Notes on a nanobody and the toxin surface it covers

The surface to picture is a shallow, mostly greasy face on a small toxin protein, where the edge of a strand lies beside a helix. Strand and helix both offer nonpolar side chains, with a few charged residues among them. The target is a cytotoxic translational repressor of a toxin-antitoxin stability system, from Methanomicrobiales, and the binder is a nanobody, a single antibody domain. The structures and the verdicts on binding in these notes all come from computed predictions; nobody has measured them.

Target sequence: MPYTVIWTEKALKNLKKLPRETAARIVAAVERTRANPLDHLHPLRGSPYFKLRVGNYRVILDLRKKAMIVYVIKVGKRENVYDRI
Starting binder sequence: EVQLVESGGGLVEAGGSLRLSCVASGLTISKATMAWFRQVPGQEREFVSHISPVLDSTYYADSVKGRFTISRDNAKNAMYLQMNELKPDDTAVYYCAAARGYPTGNVPESFIDFWGQGTQVTVSS

Predicted complex (target, then binder):
């Protein structure tokens, strides 16, 4: 029933640049979406991706409903996370 | 060529402990999501536990949480499953597995790229 969360290599590299406490909060926030992703995720305009807000950070996600998978594509601060999307 | 080789299975009385080992070649365990699965004949493989490069986090199936501990030794390129307070329901073939991507929760079998041959664990009452 809950979605499987898969982090991409890019998203993992993004996390490694953050303080550990901040990275842990972001991972926990993503894990909380697993049961009902559409209740927590907001679509990005002009994109098949979704976003999740965690303080000053944004998580970019690809929701695959048929497979029950949430891919974590990218993590960054709100002012530059949308670059190259 | 990736190879995963399990060891440490055997016969043990209920309440006992076993430690399973998985030694990898052709793959660096610390850079992959590594998992343990188990299978009773006639049933689907069941997820047991994983250890992930995402924050070096661990995750356990509810049925084993608090009794089993996953760990790794990067110098030996090895992963371990310490199984305490064993119950007859833990009887199964245990498989070492490597997943594609970096899951942080329950890992579907369909995400496993490499499997070991398995090691039998039998828990007698």
């Amino acid at each position: 029933m809950p979605y499987t969360v898969i982090w991409t290599e890019k998203a993992l590299k993004n996390l490694k640049k953050l303080p550990r406490e901040t990275a842990a909060r972001i991972v926990a926030a993503v894990e909380r979406t697993r049961a009902n992703p559409l209740d927590h995720l907001h679509p990005l305009r002009g994109s098949p991706y979704f976003k999740l807000r965690v303080g000053n950070y944004r998580v970019i996600l690809d929701l695959r409903k048929k497979a029950m998978i949430v891919y974590v594509i990218k993590v960054g601060k709100r002012e530059n996370v949308y670059d190259r999307i | 060529e990736v190879q995963l080789v399990e060891s440490g299975g055997g016969l043990v009385e209920a309440g006992g402990s076993l430690r399973l080992s998985c030694v990898a070649s052709g793959l660096t365990i610390s850079k992959a999501t590594m998992a343990w699965f188990r299978q009773v004949p006639g049933q689907e493989r069941e997820f047991v536990s994983h250890i992930s490069p995402v924050l070096d986090s661990t995750y356990y199936a509810d049925s084993v949480k608090g009794r089993f501990t996953i760990s790794r030794d990067n110098a030996k390129n090895a992963m371990y499953l310490q199984m305490n307070e064993l119950k007859p329901d833990d009887t199964a073939v245990y498989y070492c597995a490597a997943a594609r991507g970096y899951p942080t929760g329950n890992v579907p079998e369909s995400f496993i790229d490499f499997w070991g041959q398995g090691t039998q664990v039998t828990v007698s009452s």

Residues are numbered straight along each chain, not by an antibody scheme. The starting binder uses two loops. In the second loop, CDR2, Val54 lies against target Trp7 and Leu12, while Leu55 covers target Ala23, Ala24 and Val27. In the third, CDR3, Tyr102, Pro103, Thr104, Pro108 and Phe111 meet the strand side, around target Thr4 to Trp7 and Ile69. This starting binder is the first reference, and each design below is compared with the reference of its moment.

The first design carries Tyr102Asp, in CDR3. Regarding the target, this variant is predicted to be a far worse binder than the reference, which stays as it is. Tyr102 shares a backbone-to-backbone hydrogen bond with target Trp7 and lays its ring against Trp7, Glu9 and Leu12. With Asp102 the model settles on no reliable placement, so there are no new contacts to read. A likely reason is that a small charged group replaces an aromatic ring on a largely nonpolar patch.

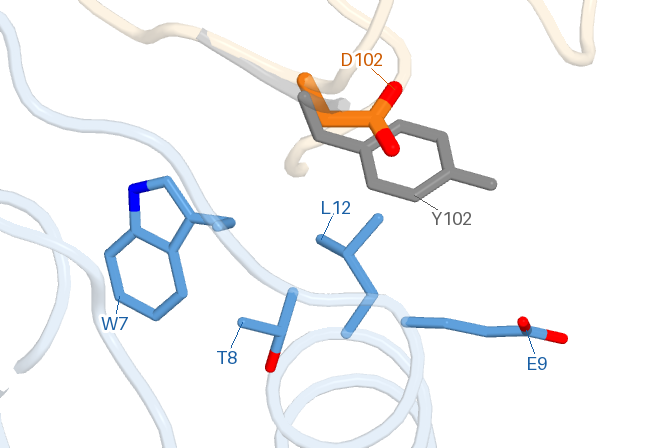
Close-up of Tyr102Asp, with the old side chain in gray, the new one in orange and target residues Trp7, Thr8, Glu9 and Leu12 in blue. The close-ups each come from a single predicted structure, whose polar contacts are dashed; the text follows the consensus of the predictions, so the two can differ.

Next comes Leu55Asp, in CDR2. Against the target, the mutation makes for a far worse binder, by prediction, and the reference is kept. Leu55 gives a backbone hydrogen bond to target Arg20, and its side chain covers Ala23, Ala24 and Val27. The model finds no dependable pose for Asp55. Presumably a charge is poorly placed against such a greasy patch.

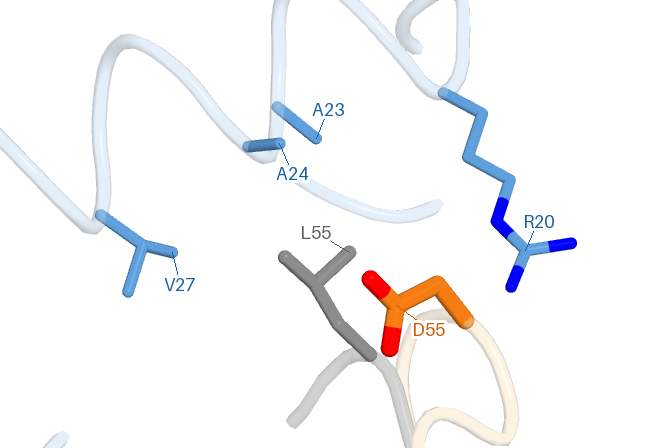
Close-up of Leu55Asp, with target residues Arg20, Ala23, Ala24 and Val27.

The next design changes three CDR3 residues together: Tyr102Glu, Thr104Lys and Pro108Gly. From what the model says, the trio likely diminishes binding by a large margin, and the reference does not change. Besides the Tyr102 contacts, the reference has Thr104 bonded to the backbone of target Val5 and, through hydrogen bonds, to Trp7 and Glu31, with Pro108 against Thr4. No trustworthy pose emerges for the variant. Glu102 again puts a charge where a ring was, which may contribute, but the three effects cannot be separated.

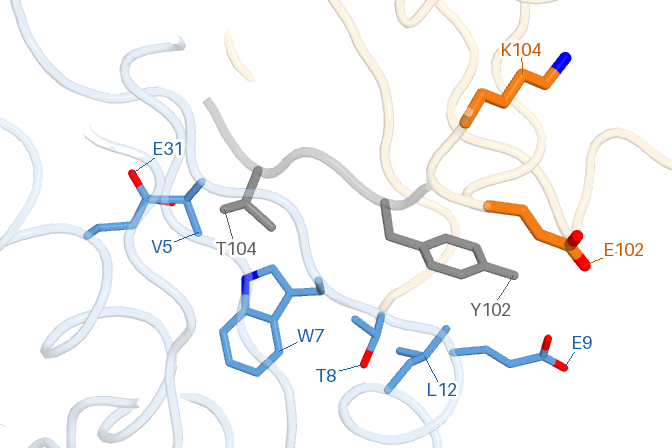
Close-up of Tyr102Glu and Thr104Lys, the variant laid onto the earlier design's pose, with target residues Val5, Trp7, Thr8, Glu9, Leu12 and Glu31.

Now two neighbors in CDR2 change, Val54Pro and Leu55Lys. A note on this pair: probably a far worse binder, so the reference stands. Val54 rests on target Trp7 and Leu12, and Leu55 on the alanines and Val27. The variant's placement is again unsettled. Lys55, like Asp55, would bring a charge to the nonpolar patch, a plausible part of the trouble, though Val54Pro may share in it.

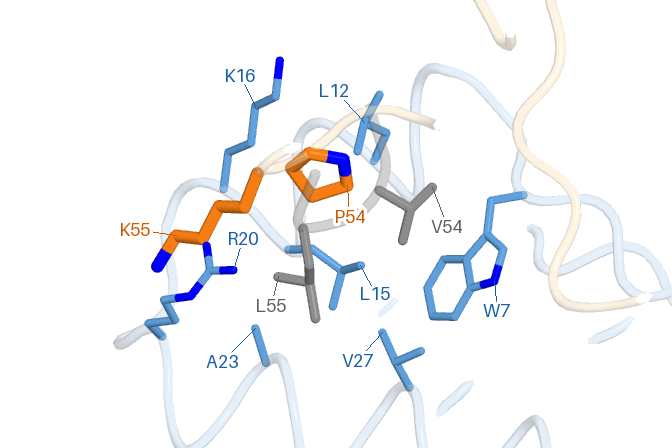
Close-up of Leu55Lys and Val54Pro, the variant laid onto the earlier design's pose, with target residues Trp7, Leu12, Leu15, Lys16, Arg20, Ala23 and Val27.

Tyr102Phe and Thr104Ser are gentler changes in CDR3. Together they leave the binder's predicted hold on the target far looser than the reference's, and the reference is retained. Phe102 keeps the backbone bond to Trp7 and the old ring contacts, and adds target Thr8. Ser104 keeps its bonds to Val5 and Glu31 but loses both its hydrogen bond to Trp7 and its contact with that ring. The smaller serine may simply cover Trp7 less well, though the pair does not prove which change matters.

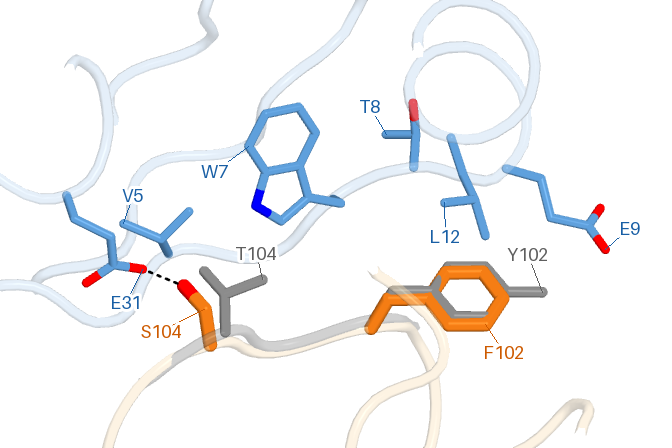
Close-up of Tyr102Phe and Thr104Ser, with target residues Val5, Trp7, Thr8, Glu9, Leu12 and Glu31.

Asn106Trp tries a large ring further along CDR3. Regarding the target, this variant is predicted to be about as good a binder as the reference, and it is not carried forward. Asn106 only grazes target Arg34, whereas Trp106 settles against Met1. One weak contact is exchanged for another at the margin, which may be why little changes.

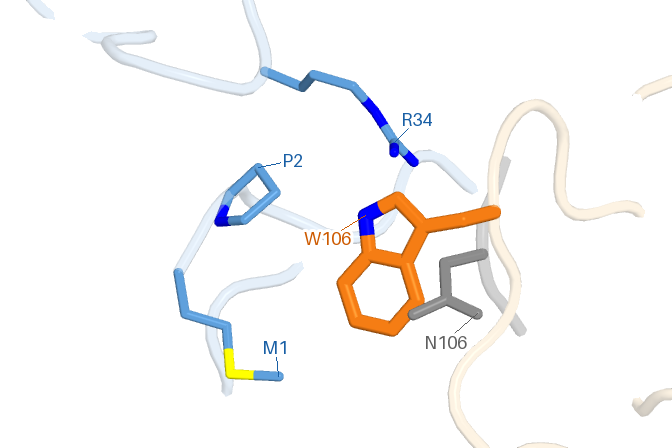
Close-up of Asn106Trp, with target residues Met1, Pro2 and Arg34.

Gly101Thr sits near the start of the CDR3 contacts. Against the target, it makes for a better binder, according to the model, and becomes the new reference. The contacts do not explain this: residue 101 brushes target Ile6 both before and after, and Pro108 even loses its contact with Thr4. Perhaps threonine leaves the loop less flexible than glycine does.

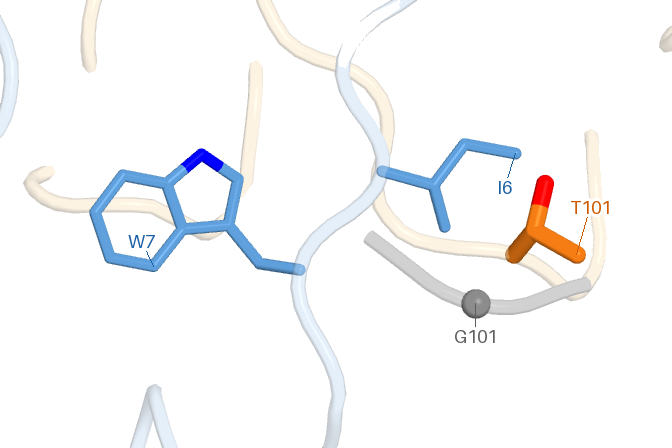
Close-up of Gly101Thr, with target residues Ile6 and Trp7.

Leu55Tyr now tests an aromatic residue in CDR2, alone. From what the model says, it likely diminishes binding, and strongly; the reference remains. Leu55 had its backbone bond to target Arg20 and covered Ala23, Ala24 and Val27. Tyr55 instead bonds through its side chain to the backbone of Arg20, and touches Arg20 and both alanines but not Val27. The bulkier, partly polar side chain probably suits this small greasy patch less well.

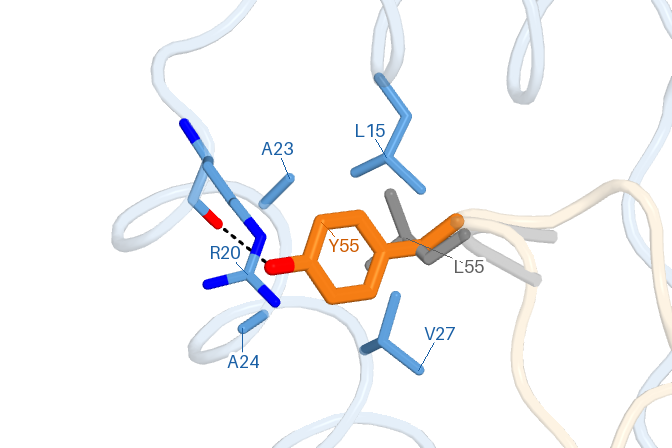
Close-up of Leu55Tyr, with target residues Leu15, Arg20, Ala23, Ala24 and Val27.

Tyr59Phe in CDR2 is paired with Pro103Phe in CDR3. A note on this pair: probably a better binder, and it is taken up as the reference, on top of Thr101. Pro103 had only light contact with target Thr4, Val5 and Ile6, while Phe103 sits firmly against Thr4 and Ile6. Residue 59 stays peripheral, moving from a faint touch on Val27 to one on Arg34. Nearby, Gly105 gains a backbone bond to Glu31 and Pro108 regains Thr4, while Thr104 loses a backbone bond to Arg34 and Phe111 loses Thr4. The larger nonpolar surface of Phe103 is a reasonable explanation, though the mutations were not tested apart.

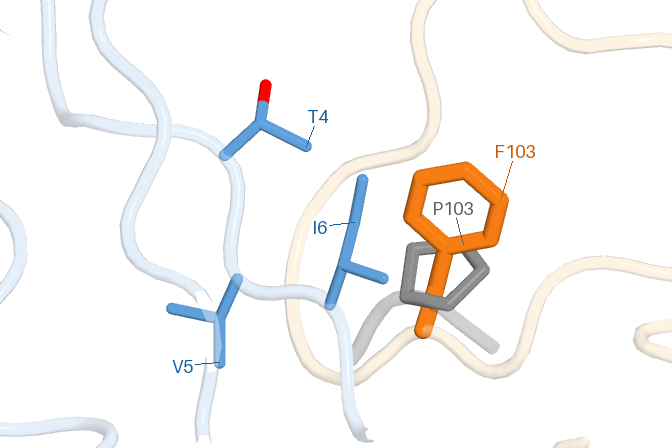
Close-up of Pro103Phe, with target residues Thr4, Val5 and Ile6.

Pro53Ala, Thr104Ile and Gly105Leu come together. They leave the predicted hold of the binder on the target about as it was, and the reference is not replaced. Ile104 gives up the hydrogen bonds to target Val5, Trp7 and Glu31, but lies against Trp7, Leu12 and Val27. Leu105 reaches Val27 and Glu31, and Ala53 still only grazes Leu12. The whole binder shifts: Val54 leaves Trp7 for Lys13 and Lys16, and Leu55 trades Arg20 and Ala23 for Leu15. New nonpolar contacts may roughly repay the lost polar ones.

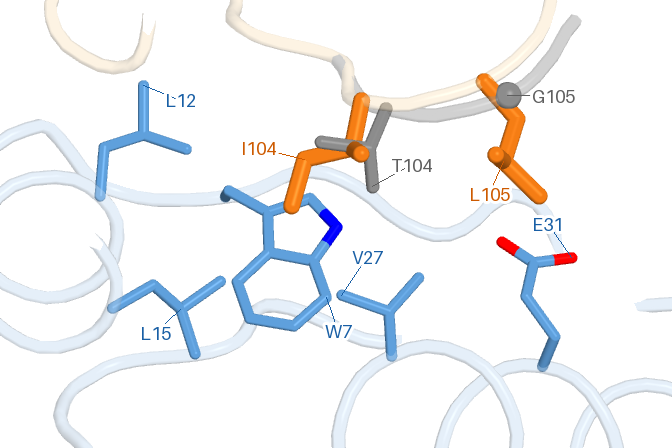
Close-up of Thr104Ile and Gly105Leu, the old binder laid onto the new pose, with target residues Trp7, Leu12, Leu15, Val27 and Glu31.

Val54Trp, Thr101Ser and Asn106Tyr follow. Regarding the target, the triple variant is predicted to be a far worse binder than the reference, which stays. Trp54 keeps target Leu12 but loses Trp7, Ser101 touches Ile6 more weakly than Thr101 did, and Tyr106 loses a hydrogen bond to Arg34. Leu55 also leaves Ala23, Ala24 and Val27 for Leu15 and Lys16. The much larger Trp54 may push CDR2 out of place, but no single mutation can be blamed.

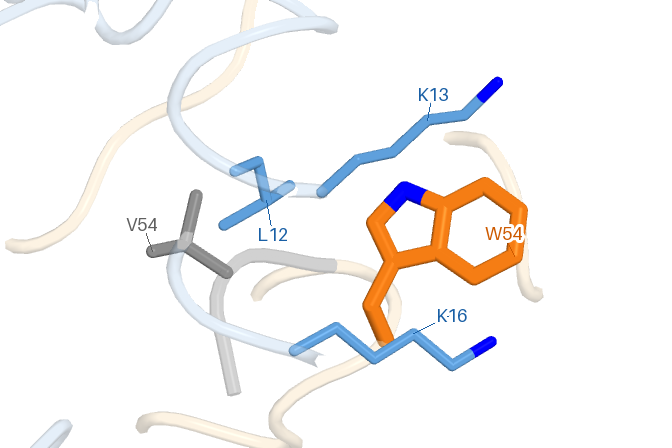
Close-up of Val54Trp, the old binder laid onto the new pose, with target residues Leu12, Lys13 and Lys16.

Leu55Met, Tyr102Arg and Gly105Glu are the next combination. Against the target, they make for a far worse binder, the model suggests, and the reference holds. Tyr102 now also hydrogen-bonds to target Glu9, and Gly105 bonds to Glu31 through its backbone. No reliable pose is found for the variant. Arg102, like Asp and Glu there, swaps the ring for a charge, which may hurt, but the blame remains shared.

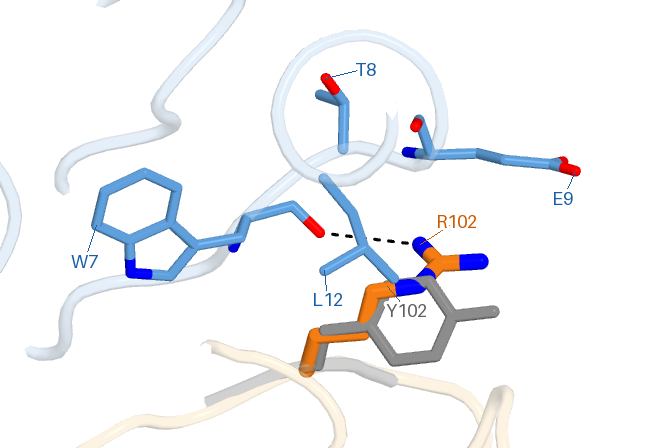
Close-up of Tyr102Arg, with target residues Trp7, Thr8, Glu9 and Leu12.

Thr104Met and Gly105Gln change adjacent CDR3 residues. From what the model says, the pair likely diminishes binding by a wide margin, so the reference is unchanged. Met104 loses the bonds to target Val5, Trp7 and Glu31 and all contact with Trp7, keeping only Val27 and Glu31. Gln105 bonds through its side chain to the backbone of Val5 and lies against Arg34, while Pro108 leaves Thr4. Ile104 lost the same bonds at little cost, but it kept touching Trp7; that contact may be the difference.

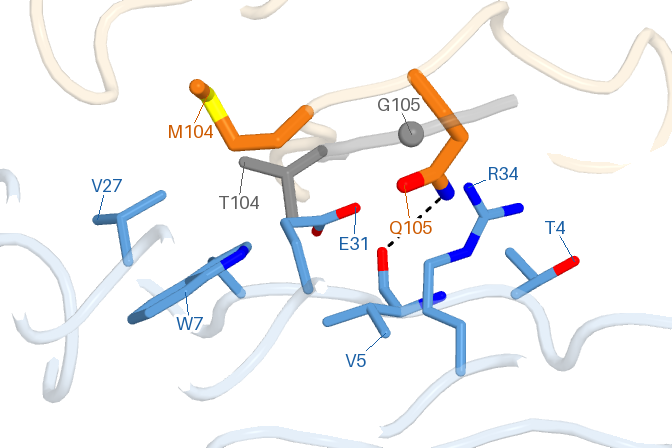
Close-up of Thr104Met and Gly105Gln, with target residues Thr4, Val5, Trp7, Val27, Glu31 and Arg34.

Leu55Tyr returns, now with Gly105Arg. A note on this pair: probably a far worse binder, and the reference is kept. The model offers no firm pose, so the contacts of Arg105 cannot be judged. Tyr55 was already predicted to be harmful by itself, which may be enough to account for the result.

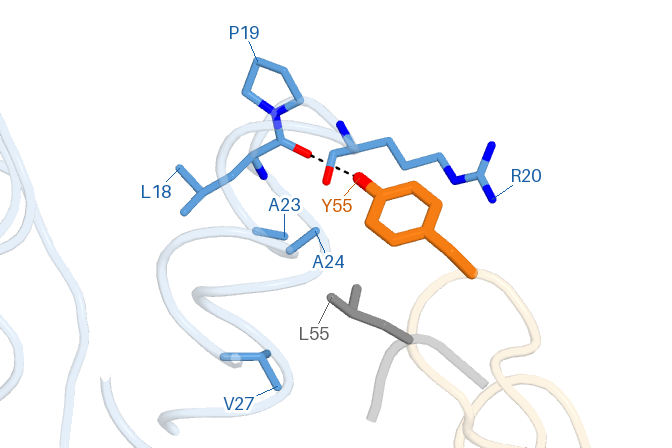
Close-up of Leu55Tyr, with target residues Leu18, Pro19, Arg20, Ala23, Ala24 and Val27.

Phe59Trp is joined by Thr104Asn. The two leave the predicted hold of the binder on the target far looser than before, and the reference stays. Trp59 gains contact with target Glu31. Asn104 keeps its bonds to Val5 and Glu31 but loses the bond to Trp7 and its place against that ring, and Gly105 loses its backbone bond to Glu31. The more polar asparagine probably suits the Trp7 ring less well, though Trp59 may also play a part.

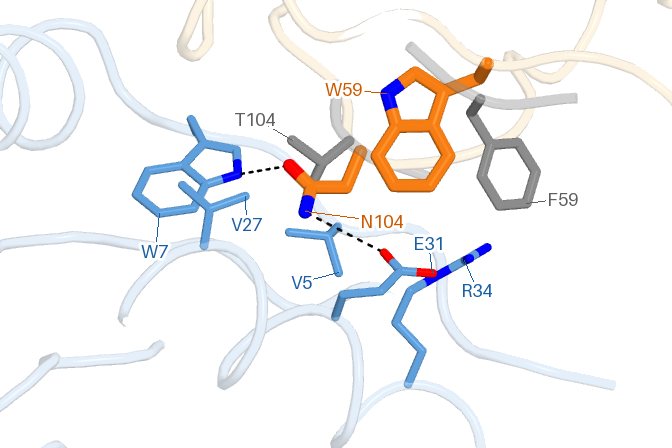
Close-up of Thr104Asn and Phe59Trp, with target residues Val5, Trp7, Val27, Glu31 and Arg34.

Ile29Val in CDR1, Ser57Leu in CDR2 and Thr101Arg in CDR3 are combined. Regarding the target, this variant is predicted to be a better binder than the reference, and it takes over that role. Residue 29 has no steady contact before or after. Ser57 had none either, but Leu57 lies against target Val27, and Arg101 keeps the contact with Ile6. Thr104 gains Val27 and a backbone bond to Arg34, and Phe111 regains Thr4, while Leu55 gives up Val27. The added nonpolar contact from Leu57 may help, but the three mutations are not separated.

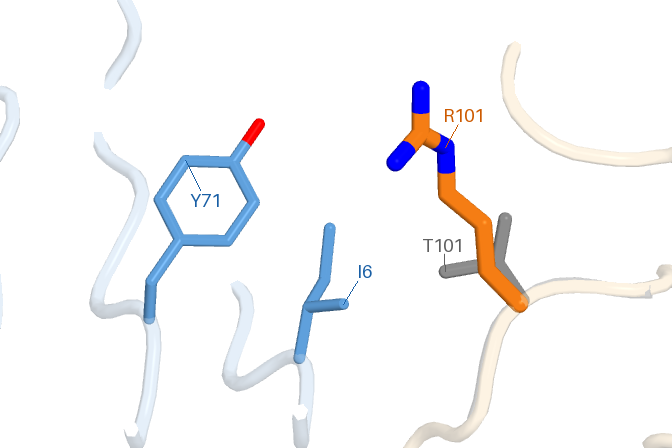
Close-up of Thr101Arg, with target residues Ile6 and Tyr71.

This last variant is the best design overall, predicted to bind far better than the starting binder. It differs from the start by Ile29Val, Ser57Leu, Tyr59Phe, Gly101Arg and Pro103Phe.

Final binder sequence: EVQLVESGGGLVEAGGSLRLSCVASGLTVSKATMAWFRQVPGQEREFVSHISPVLDLTFYADSVKGRFTISRDNAKNAMYLQMNELKPDDTAVYYCAAARRYFTGNVPESFIDFWGQGTQVTVSS

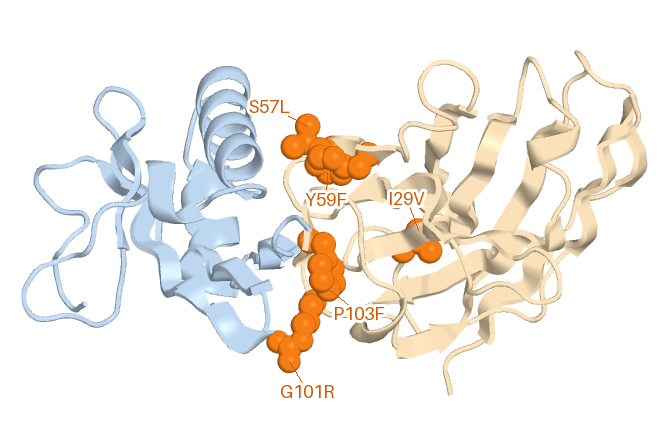
The whole final complex, with the target in pale blue, the binder in pale orange and the side chains that differ from the start as orange spheres.

What does this target want from a binder? The predictions favor a compact nonpolar side chain at position 55, against target Ala23 and Ala24: leucine is kept throughout, tyrosine alone is costly, and the designs with Asp, Lys or Met all fare badly, the last two in company. Position 102 favors tyrosine beside Trp7, Glu9 and Leu12. Asp alone is very costly there, Glu and Arg fail in combinations, and even Phe fails alongside Ser104.

Position 104 favors threonine, which combines polar bonds with contact on Trp7. Ser, Asn and Met lose that contact and sit in much worse designs, while Ile keeps it and breaks even in a shifted pose; none was tried alone. Valine at 54 is best left in place, since Pro and Trp appear only in poor combinations. A large nonpolar side chain at 103, over Thr4 and Ile6, and another at 57, near Val27, look favorable, though both arrived with other changes. Position 101 accepts threonine, and arginine in combination. Above all, the predictions advise against placing charges at 55 or 102, on the greasy center of this surface.